The target was a putative MarR family transcriptional regulator from Actinomycetes.

Target sequence: MEPDLRLDSQVCFALYSAARAAQSAYRPLLAELDLTYPQWLVLLALWEEDGLTVGALGERLHLDSGTLSPLLRRMETRGVLTRQRAETDARTVTLHLTPEGRDLRGRAGDVQRCLVPLVDLDADEAATLRDLAHRLVASTERRTLTGRNGESE

Starting nanobody sequence: EVQLVESGGGLVQPGGSLRLSCAASGFTDPGLEMSWVRQAPGKGLEWIGRIGFLGTTKYNPSLKSLVTISRDNSKNTLYLQMNSLRAEDTATYYCATLTLTGGFRFREYWGQGTTVTVSS

In silico complex, binder last:
């Protein structure tokens, strides 16, 4: 059969559009907190588990070091986190919320309460969408790691 | 179905104070940014200020000391407190809101305005 090249049939365009729409919705709320969307994601991860290594955070957010390092430097300069070298391994850098960074968590509920009613998906649909998106990300990473015929890495 | 209705306008003496309200109806949520704008007779629109959903305000620098904007999210109501009113504050006062609708689309809504007259 002929490939379907209609724009409205493209799964990747649908994902691109949904991600941009969601980030646009966050922007006016996060601006009130003096945060960008990537900074918000870093805080979400650290509010869940303070003291993450930079490597673990990068894996969690699917961000490489070239993207993550300037982002973390700006957040440290802003005073919401600090970077520390681990006592047991000086090559390991861990990330720790400051009191200001912890206090922003109190405002996080307000951001979510504002945005959740705008998602026109029930709980099962939202979970399915999330799981399918995670599966797509995971399959892309697997193919990158193993993408040679017959060769071992 | 979305409607903004300003109220609280009227005649006030110089030096007086007045509080305007803007009641929003037909929204499910939220009014992300709510603003006050005024238009004096024969003049263009003059921005007064805005307030975000989380309460952050910004004001026209020339009016900052004379006005206070607040909102009550539980009532979907925006307020403008004006003090030390002068004849040049005579204008029609409008509220406006920027909202998100389903599908994360931004929509801008305006009220019909309420008239404030400052006169002896």

Every structure and every effect on binding described here came from computation, and none from experiment.

The first trial was T101M, in the binder's CDR3, with residues numbered sequentially along each chain. The model could not place the starting design on the target with confidence, so Thr101 had no contacts to describe. The variant was about as likely to bind, by the model, and the start remained the running best. Trading a small polar side chain for a longer, greasier one left the placement uncertain.

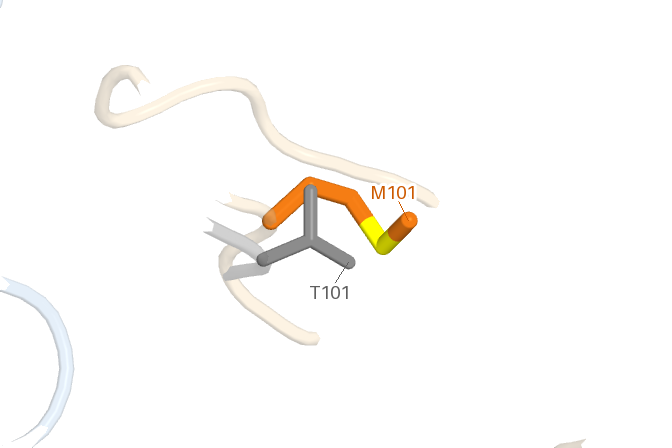
The site of T101M, with no target residue near enough to draw; in close-ups the old side chain is gray, the new one orange and target residues blue. In every panel, a dashed line is a polar contact in that particular model; the description keeps to bonds found in a majority of the models.

Next came F53V, which replaced an aromatic ring in CDR2, as yet without assignable partners, with a small branched side chain. It was inferior by the score. Valine offers less surface for packing, which may have mattered, but there was no dependable complex to check that against.

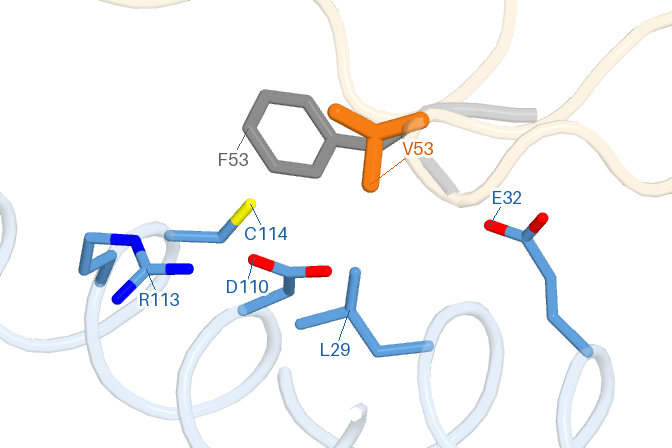
F53V with target Leu29, Glu32, Asp110, Arg113 and Cys114.

The third trial, F104Y, added a hydroxyl to a CDR3 ring whose contacts were likewise undefined. By the score it was level with the start, and it was not kept. The binder still had no clear position on the target.

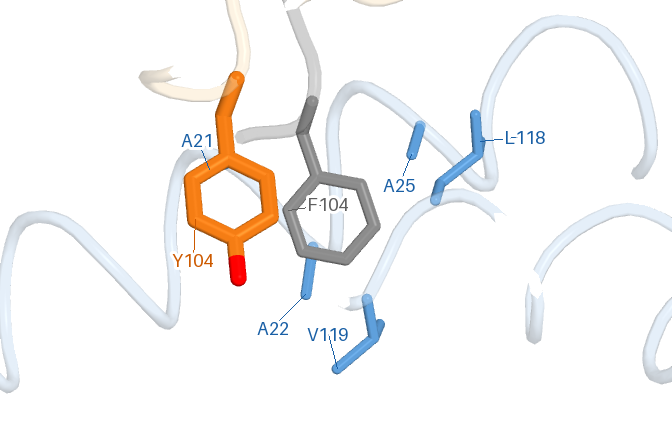
F104Y with target Ala21, Ala22, Ala25, Leu118 and Val119.

Staying in CDR3, L100W put the largest side chain in place of a leucine with no established contacts. This design was less likely to bind, by the model. Its placement stayed unresolved, so excess bulk was only a possible explanation.

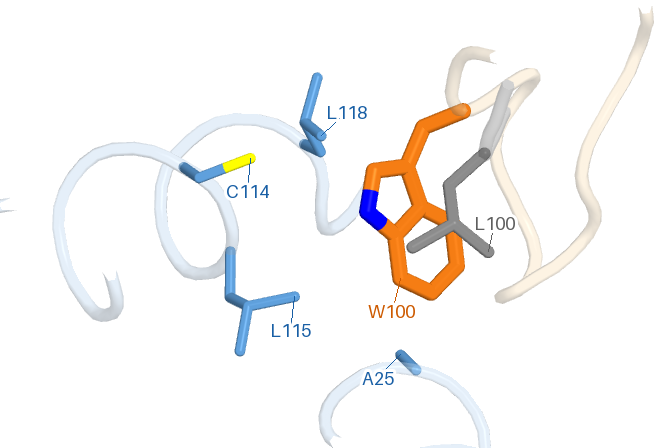
L100W with target Ala25, Cys114, Leu115 and Leu118.

The fifth trial paired L32F in CDR1 with F104L in CDR3, adding a ring to one loop and removing one from the other. Neither original residue had reliable partners. The pair was inferior by the score. No convincing complex emerged, and the loss could not be pinned on either mutation alone.

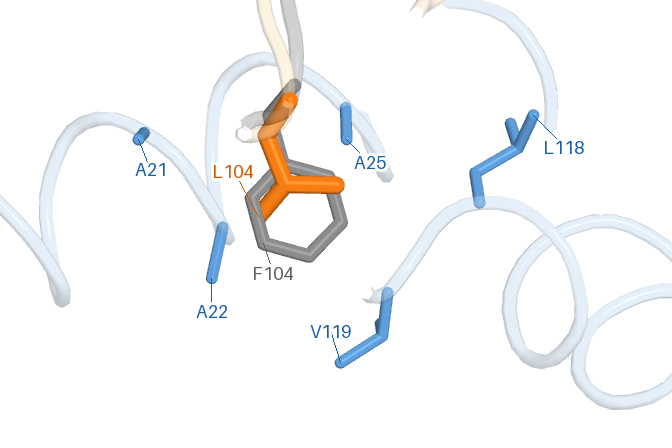
F104L with target Ala21, Ala22, Ala25, Leu118 and Val119.

T56R then exchanged a short CDR2 threonine, its contacts unknown, for a long, positively charged arginine. By the model, binding became less likely. With the docking still uncertain, contacts could not explain why.

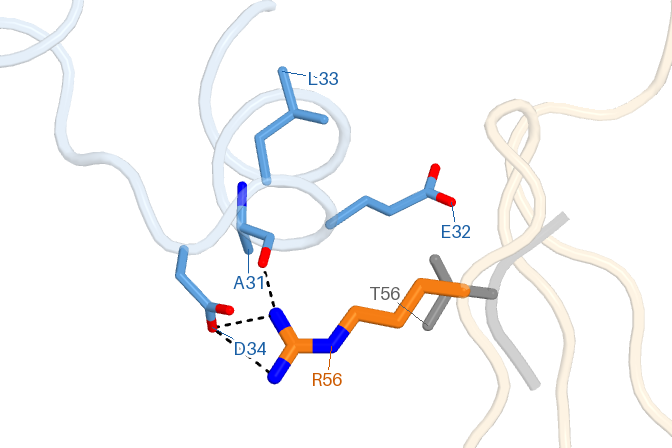
T56R with target Ala31, Glu32, Leu33 and Asp34.

L54K put a positive charge nearby, replacing a hydrophobic CDR2 residue that also had no defined partners. It was inferior to the start by the score. The lysine could not be placed reliably, though one guess is that the position preferred a nonpolar side chain.

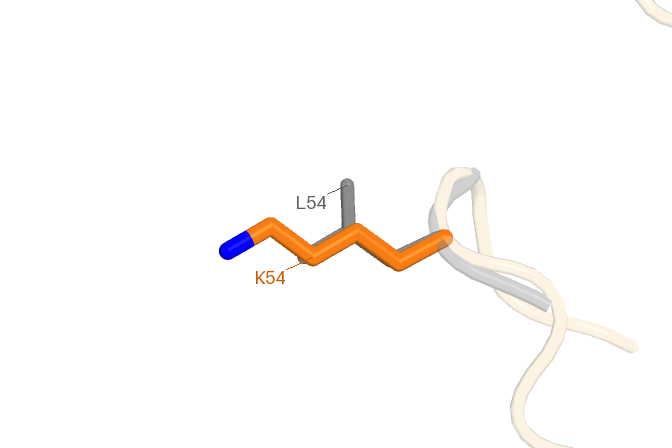
L54K, with the old binder overlaid on the new pose and no target residue near enough to draw.

The eighth trial returned to the binder's Phe53, still without assigned contacts, and tried F53I. The variant was less likely to bind, by the model, and its placement remained doubtful. Taken with valine, isoleucine suggested that being hydrophobic was not enough here.

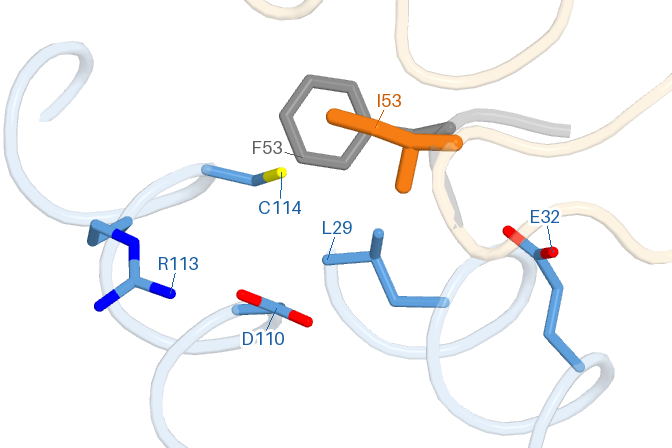
F53I with target Leu29, Glu32, Asp110, Arg113 and Cys114.

E33Y, again made on the starting design, swapped an acidic CDR1 residue of unknown contacts for a neutral aromatic one. This design was more likely to bind, by the model, and became the running best. Now there was a complex to read: the binder's Tyr33 lay against target Pro28 and Glu32 and hydrogen-bonded to the backbone of Pro28. A glutamate in that spot would plausibly have been repelled by target Glu32, so the gain could have come from the new contacts, the loss of charge, or both.

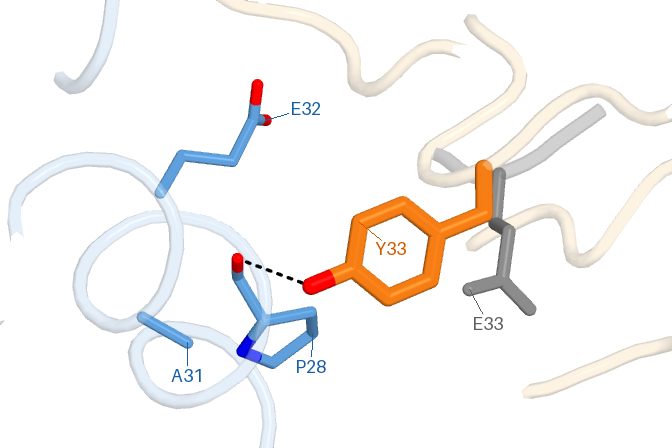
E33Y with target Pro28, Ala31 and Glu32.

On that new background, Y33I replaced the tyrosine, with its packing and its hydrogen bond to target Pro28, by an aliphatic side chain. The two designs were about equal by the score, and tyrosine stayed. Ile33 only grazed Pro28. Since losing most of the tyrosine's contacts cost so little, the earlier gain probably owed more to removing the glutamate.

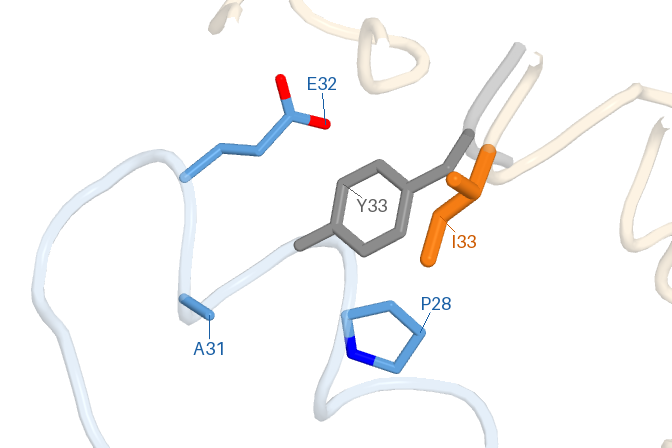
Y33I with target Pro28, Ala31 and Glu32.

The eleventh trial was F53L. In the running best, the binder's Phe53 rested on target Leu29 and Cys114, while its backbone hydrogen-bonded to target Glu32. The variant was far less likely to bind, by the model, which could no longer settle on a complex. Valine, isoleucine and leucine had now all fallen short, suggesting that a broad, flat ring was needed to bridge these helical parts of the target.

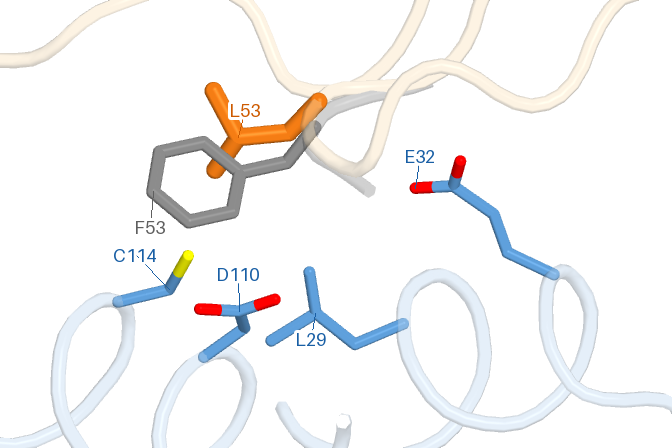
F53L with target Leu29, Glu32, Asp110 and Cys114.

The next trial combined P30V in CDR1 with G55Y in CDR2. The binder's Pro30 had only brushed target Cys114, and its Gly55 had made a backbone hydrogen bond to target Glu32. The pair was superior by the score, and both mutations joined E33Y in the running best. Val30 packed against target Cys114 and Leu118, whereas Tyr55 simply kept the backbone bond. Fuller hydrophobic contact from valine was a plausible reason, but neither mutation was tried alone, so the credit belonged to the pair.

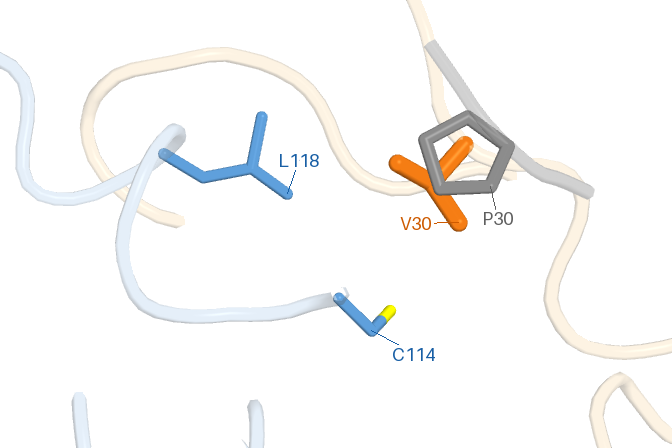
P30V with target Cys114 and Leu118.

F106W enlarged a CDR3 ring that lay across target Ser24, Ala25 and Pro28. The result was far inferior by the score, and confidence in the binder's placement was lost. Those small target residues let a ring sit close to the helix, and the larger indole may not have fitted without displacing the loop.

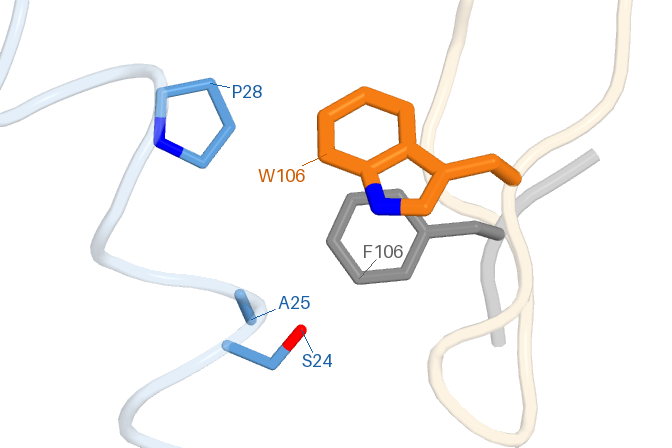
F106W with target Ser24, Ala25 and Pro28.

G102R gave a long, charged side chain to a CDR3 position where glycine had made only glancing contact with target Leu118. By the model, this design was more likely to bind, and it became the running best. Arg102 packed against target Leu118 and Asp120 and formed a salt bridge with the aspartate. Arginine probably suited the spot because its aliphatic stem could cover a hydrophobic residue while its tip met a negative charge.

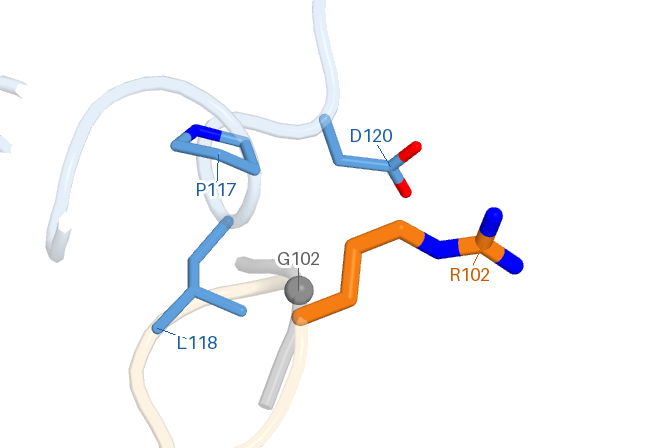
G102R with target Pro117, Leu118 and Asp120.

Back in CDR2, L54F changed a leucine that nestled against target Leu29, Glu32 and Leu33, with backbone hydrogen bonds to target Glu32 and Arg107. The variant was inferior by the score. Phenylalanine kept the packing and extended it to target Arg107, Asp110 and Val111, but the backbone bond to Arg107 disappeared. The ring may have nudged the loop out of position, so that touching more of the target did not mean fitting it better.

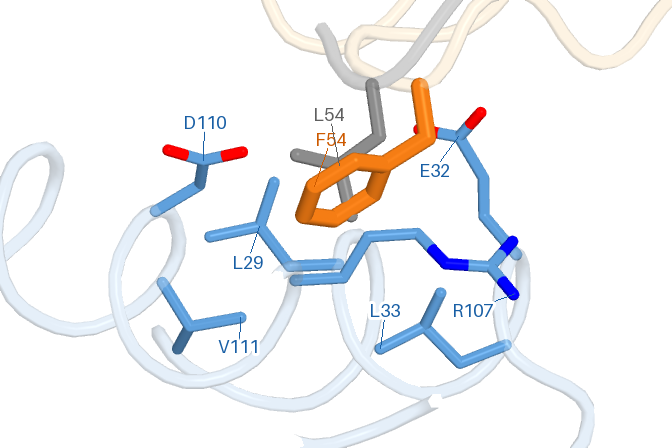
L54F with target Leu29, Glu32, Leu33, Arg107, Asp110 and Val111.

F106P removed the CDR3 ring that, in this running best, sat on target Ser24 and Pro28. Binding became far less likely, by the model. Pro106 held no consistent contact, and the damage spread: the binder's Leu32, Tyr33 and Arg102 lost their packing against target Pro28, Glu32 and Leu118, respectively. Proline both takes away the aromatic surface and restricts the backbone, and either could have shifted how the nanobody sat.

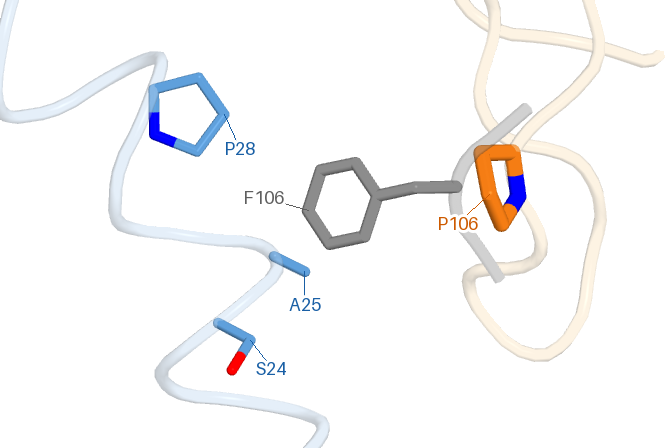
F106P with target Ser24, Ala25 and Pro28.

The best design overall was therefore the one from the fourteenth trial, carrying P30V, E33Y, G55Y and G102R. It was far more likely to bind than the start, by the model, and its interface was predicted with confidence.

Final sequence: EVQLVESGGGLVQPGGSLRLSCAASGFTDVGLYMSWVRQAPGKGLEWIGRIGFLYTTKYNPSLKSLVTISRDNSKNTLYLQMNSLRAEDTATYYCATLTLTRGFRFREYWGQGTTVTVSS

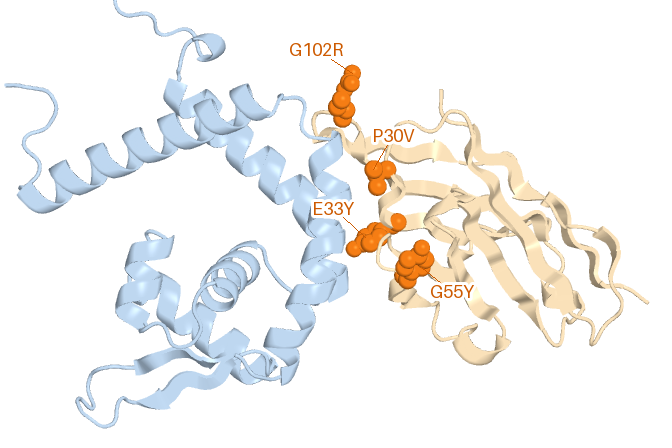
The whole final complex, with the target pale blue, the binder pale orange and the side chains that differ from the start as orange spheres.

So what did this target want from a binder? The predictions favored well-fitted hydrophobic side chains across its helices, with polar bonds to its acidic residues. In CDR2, that meant phenylalanine at 53, spanning target Leu29 and Cys114, and leucine at 54. The backbone of binder residues 53 to 56 hydrogen-bonded to target Glu32, helped by the Thr56 side chain. In CDR1, they favored an uncharged residue at 33, either tyrosine or isoleucine, next to the binder's Leu32 on target Pro28 and Leu29. The binder's Val30, against target Cys114 and Leu118, was favored in combination with its Tyr55.

In CDR3, the preferred design had Leu100 and Phe104 against target Ala25 and Leu118, and Gly103 bonded backbone to backbone with that leucine. Tyrosine at 104 was tolerated, at least in the starting design. Arginine at 102 paired with target Asp120, and phenylalanine at 106 covered target Ser24 and Pro28.

The predictions argued against glutamate at binder position 33, aliphatic replacements at 53, lysine or phenylalanine at 54, arginine at 56, tryptophan at 100, and tryptophan or proline at 106. Above all, they favored keeping Phe53 and Phe106, whose replacement brought the largest computed losses.